# An antibody Fv against a Methanopyri KH-domain protein

Target, a predicted RNA-binding and possibly ribosomal protein from Methanopyri, or one domain of it: MTQVKRLSGKERRALRARAVLLDPVVRIGKKGLTSGVIQEVDRQLEERGLIKVRFERNILRRYDRKELAEELARKVNAELIDVRGRTAVLFRPREGWRRFHGLSR

Starting heavy and light variable domains: VH: QVQLQESGPGLVAPSQSLSITCTVSGFSLTRKSVNWVRQPPGKGLEWLGMIDLFGSTDYNSALKSRLSISKDNSKSQVFLKMNSLHTDDTARYYCARLITKGMDYWGQGTTLTVSS VL: DIVLTQSPASLSASVGETVTITCRASGNFYSYLAWYQQKQGKSPQLLVYYANVLEDGVPSRFSGSGSGTQYSLKINSLQPEDFGSYYCQHRYRDILTFGGGTKLEIK

The site centers on a target helix carrying E67, L68, E71, R74 and K75. The heavy chain covers this helix and the neighboring target Y63 and D64. The light chain reaches the helix's end, the following loop at N77 and A78, D42 on another helix, and the target's N-terminal segment. Numbering is sequential along each chain rather than by an antibody scheme.

All structures and binding changes here come from a model's prediction of each variant's interface, and none is measured. Each mutant is built on and compared with the incumbent, the best design so far.

1. Heavy R31S + K32V + L53I is predicted to diminish binding sharply. The complex has no reliable pose. In the incumbent, heavy R31 lies against target D64 and E67, heavy K32 forms a salt bridge with E67, and heavy L53 packs against target Y63 and E71. Removing two positive charges from an acidic patch is a plausible cause, though the three changes cannot be separated.

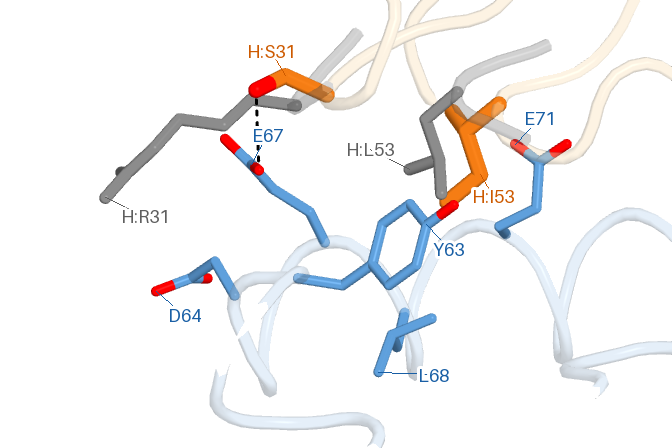
Heavy R31S and L53I near target Y63, D64, E67, L68 and E71, with old side chains gray, new ones orange and target residues blue. Only one of the repeated predictions is pictured each time, with dashes for its possible hydrogen bonds; the description keeps to bonds found in a majority of the models.

2. Light Y50R is strongly disfavored by the calculation. The CDR-L2 tyrosine rests against target R6, and without it the model cannot place the antibody with confidence. An aromatic ring is a good partner for arginine, whereas a second arginine probably repels it.

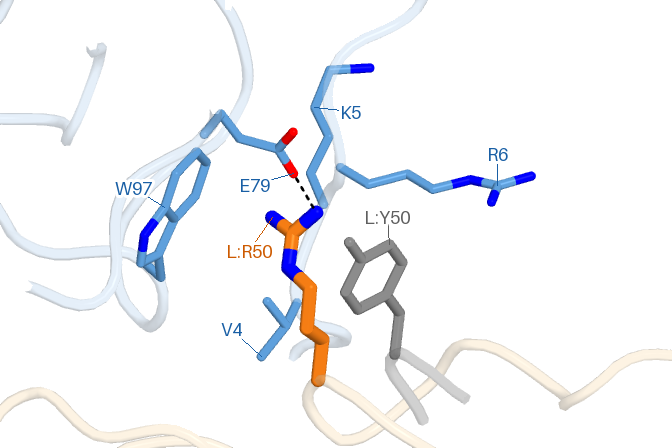
Light Y50R with target V4, K5, R6, E79 and W97.

3. Light F29Y + R93Y comes out behind in the prediction. The new light Y93 hydrogen-bonds to target D42 and R92 and stays against K75, but gives up the arginine's salt bridge to D42 and its bond to the K75 backbone. Light position 29 loses a faint touch on target T2. The lost charge pair may outweigh the new contacts, including those light Y30 gains with target V4 and P93.

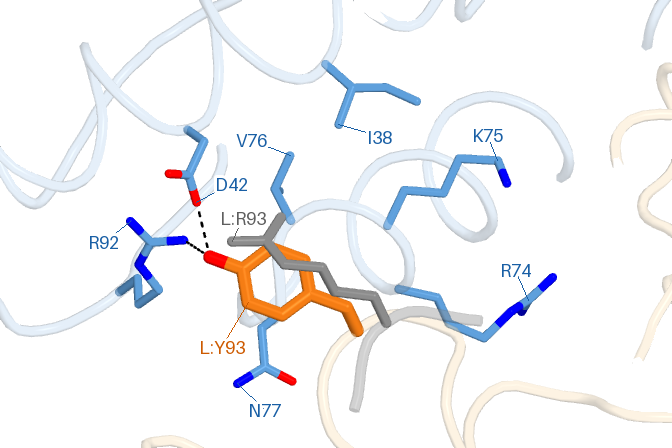
Light R93Y with target I38, D42, K75, N77, R92 and nearby residues.

4. Heavy T100W + light R91L is expected to be a much weaker binder. No dependable pose emerges. Heavy T100 only grazes target E70 and R74, while light R91 packs against R74 and hydrogen-bonds to its backbone. Tryptophan may crowd the helix, and leucine's side chain cannot make that bond, so either could be responsible.

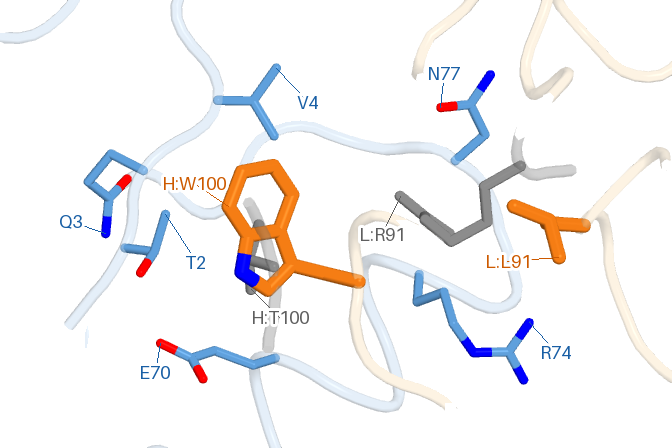
Heavy T100W and light R91L with target E70, R74, N77 and the N-terminal T2, Q3 and V4.

5. Heavy D52N + light F29P + light Y50I is predicted to be highly deleterious. Heavy D52 sits near the like charge of target E71 but forms a salt bridge with K75, and asparagine removes both repulsion and attraction. The ring beside target R6 also goes, and proline may distort CDR-L1. With no trustworthy pose, the cause stays open.

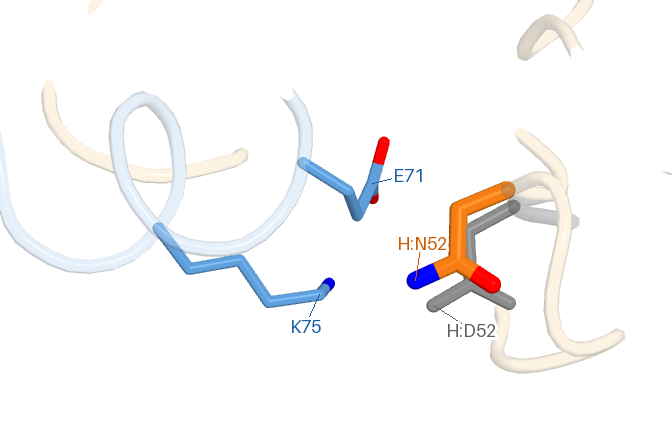
Heavy D52N, laid onto the earlier design's pose, with target E71 and K75.

6. Light S31G + R91W is disfavored by the calculation. Light W91 bonds to target N77 through its backbone but loses the arginine's contacts with R74, and light G31 no longer brushes target V4. Heavy R31 also leaves target D64. A bulky ring may fit poorly beside R74, although the glycine could contribute.

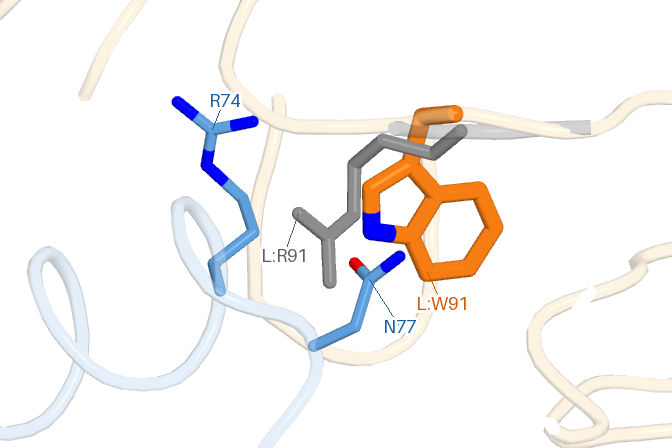
Light R91W with target R74 and N77, the old binder laid onto the new pose.

7. Light Y92I comes out far behind in the prediction. The tyrosine packs against target N77, and the mutant has no well-defined pose. That contact hardly explains so large an effect, so the ring may also support the shape of CDR-L3.

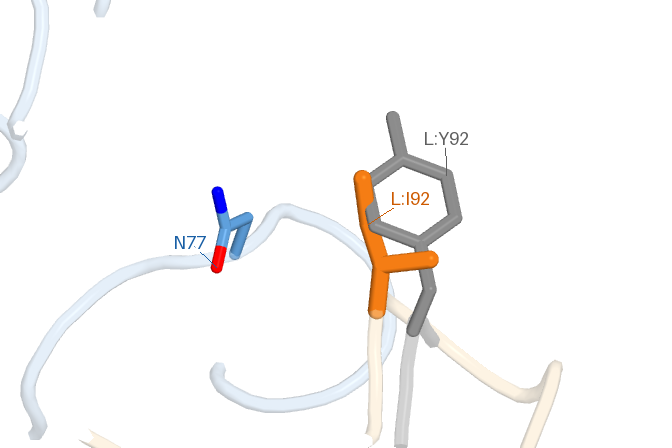
Light Y92I beside target N77.

8. Heavy L53I + light Y32F is predicted to boost binding, and becomes the incumbent. Heavy I53 keeps the packing on target Y63 and E71. Light F32 trades a hydrogen bond to the target A78 backbone for packing on N77, so the hydroxyl appears dispensable. Light Y30 picks up target V4, while heavy F54 loses G32 and I59. Neither change can be credited alone, but L53I is evidently tolerated, which points to the lost charges in mutant 1.

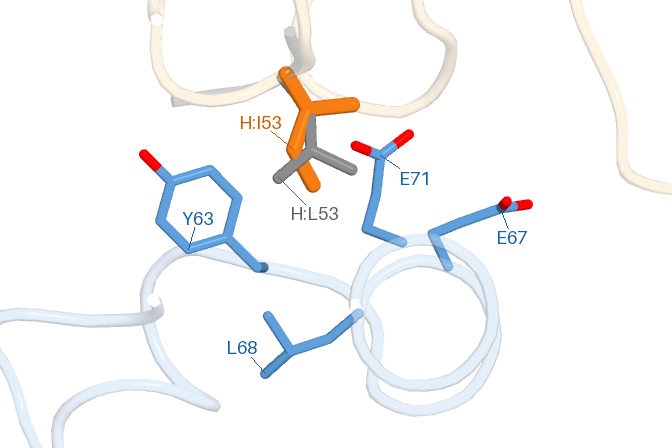
Heavy L53I with target Y63, E67, L68 and E71.

9. Heavy F54L + light N52S + light R91Q comes out ahead in the prediction, and all three changes are carried forward. Heavy L54 keeps the phenylalanine's contacts with target L33, Y63 and L68 and adds G32, consistent with leucine fitting this largely nonpolar patch. Light Q91 adds a hydrogen bond to target R74, which the arginine in the incumbent only packs against. Light position 52 makes no steady contact in either form. The pose shifts: heavy I53 moves from target Y63 to L68, light R93 reaches target I38, and light Y92 leaves target N77.

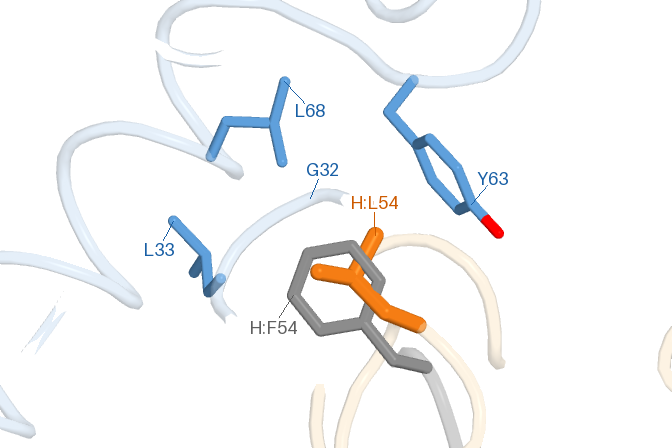
Heavy F54L with target G32, L33, Y63 and L68.

10. Light S31D is predicted to be beneficial and joins the incumbent. The serine has no steady target contact, and the aspartate only just reaches target R6 and W97. Such light contact explains little, though attraction to the positive R6 is a reasonable inference.

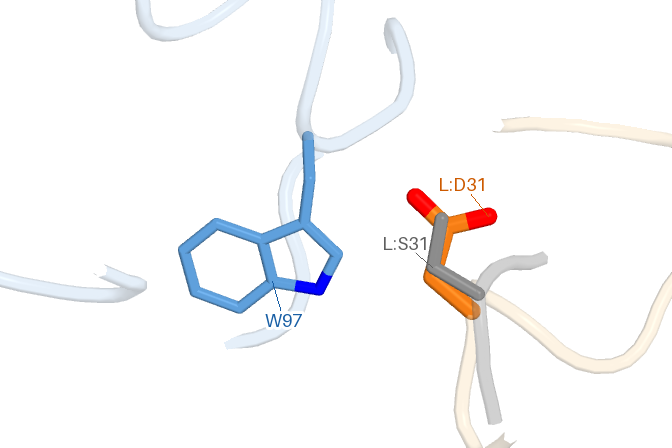
Light S31D near target W97.

11. Light Q91R, a reversion, is expected to be a weaker binder. Arginine still packs against target R74 but loses glutamine's hydrogen bond to it and the backbone bond to target N77. The bonds from heavy I53 to target E71, light F29 to N77 and light Y30 to E46 also disappear. This single change isolates a predicted advantage for glutamine, probably because it can bond to R74 without bringing a like charge.

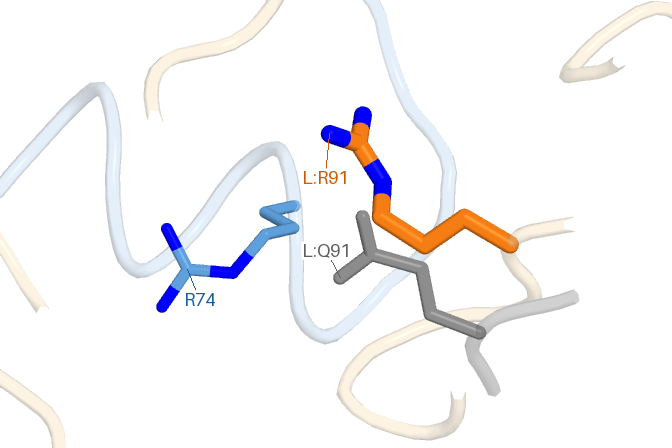
Light Q91R beside target R74.

12. Heavy D52E + light F29V + light R93K is heavily disfavored by the calculation. The model settles on no pose. In the incumbent, heavy D52 pairs with target K75, light R93 pairs with D42 and packs on I38, and the light F29 backbone bonds to N77. Both charges are preserved, so side-chain length and shape may matter, or valine may unsettle CDR-L1.

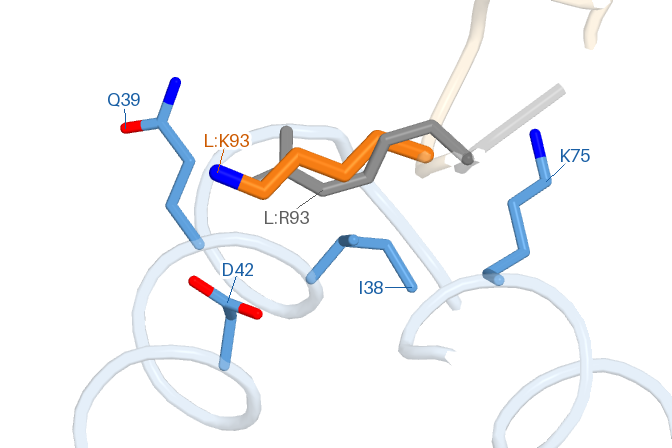
Light R93K with target I38, Q39, D42 and K75.

13. Light Y30S + F32I is predicted to diminish binding. Light Y30 hydrogen-bonds to target E46 and packs against N77 and R92, whereas serine merely skims N77. Light I32 keeps target N77 but loses A78, and several heavy-chain contacts lapse, including the salt bridge from heavy R31 to target D64. The smaller side chains seem unable to cover this loop as the rings do.

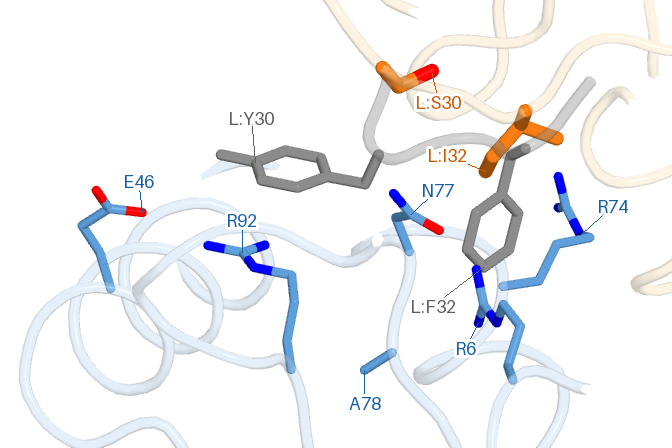
Light Y30S and F32I with target R6, E46, R74, N77, A78 and R92.

14. Heavy L98G + light Y50I falls far behind in the prediction. Glycine removes the CDR-H3 side chain that packs against target R74, and isoleucine replaces the ring at R6. The pose is unresolved, and either loss could account for the result.

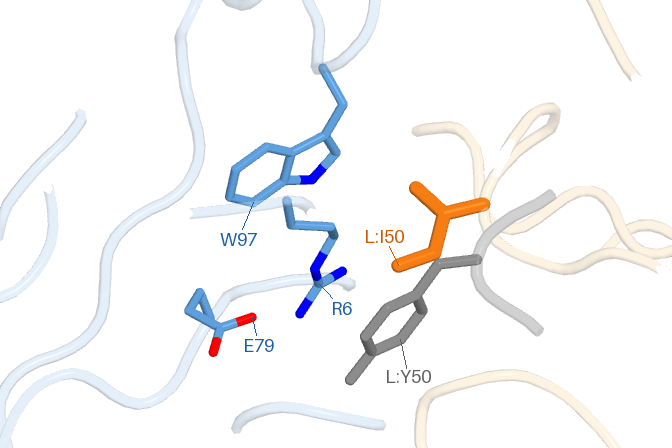
Light Y50I with target R6, E79 and W97.

15. Light Y30G + Y50L is predicted to be strongly deleterious. Light G30 loses the contacts with target E46, N77 and R92, and light L50 leaves R6 and only brushes V4. New contacts, such as a hydrogen bond from heavy S33 to target R74, apparently do not compensate.

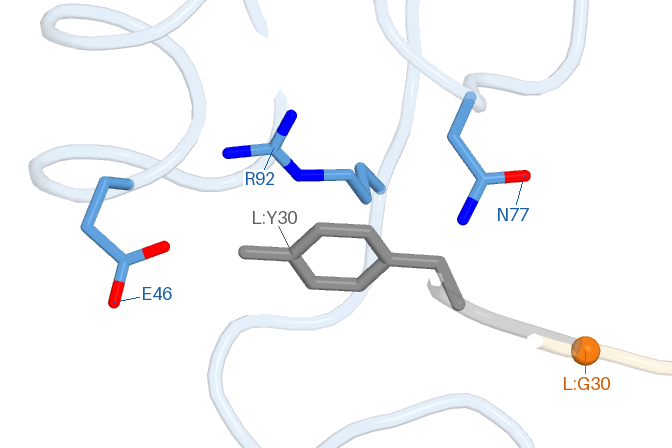
Light Y30G with target E46, N77 and R92.

The best design is mutant 10, which carries heavy L53I + F54L and light S31D + Y32F + N52S + R91Q. It has a confidently modelled interface and is predicted to bind far better than the start.

Final sequence: VH: QVQLQESGPGLVAPSQSLSITCTVSGFSLTRKSVNWVRQPPGKGLEWLGMIDILGSTDYNSALKSRLSISKDNSKSQVFLKMNSLHTDDTARYYCARLITKGMDYWGQGTTLTVSS VL: DIVLTQSPASLSASVGETVTITCRASGNFYDFLAWYQQKQGKSPQLLVYYASVLEDGVPSRFSGSGSGTQYSLKINSLQPEDFGSYYCQHQYRDILTFGGGTKLEIK

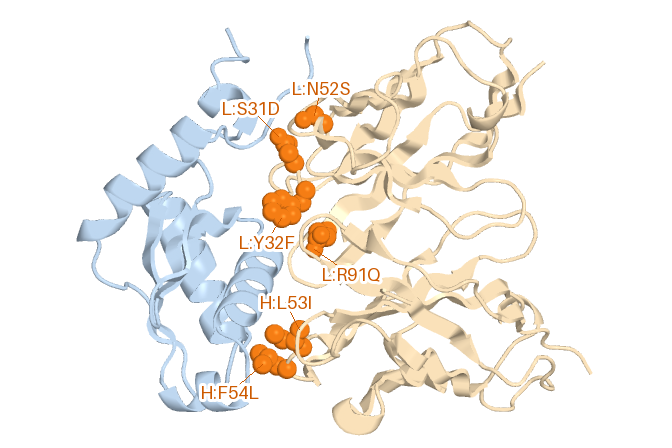
The whole final complex, with the target pale blue, the binder pale orange and side chains that differ from the start as orange spheres.

Against this target, the predictions favor matched charges: positive heavy R31 and K32 at target D64 and E67, light R93 at target D42, and negative heavy D52 and light D94 at target K75. They favor nonpolar packing by heavy I53 and L54 around target L68, and by heavy L98 on target R74. They also favor rings at light 30 and 32 over the target N77 loop, and tyrosine at light 50 and 92. Most of these assignments rest on contacts and combined changes. The clearest single-change evidence supports both of those last tyrosines, neutral glutamine at light 91 beside target R74, and aspartate at light 31 near target R6.

The calculation argues against putting arginine at light 50 or 91, next to the target's own arginines, and against replacing the light-chain tyrosines with small or aliphatic residues. Every mutant that alters a salt-bridging residue also falls behind, even with its charge preserved, though always alongside other changes.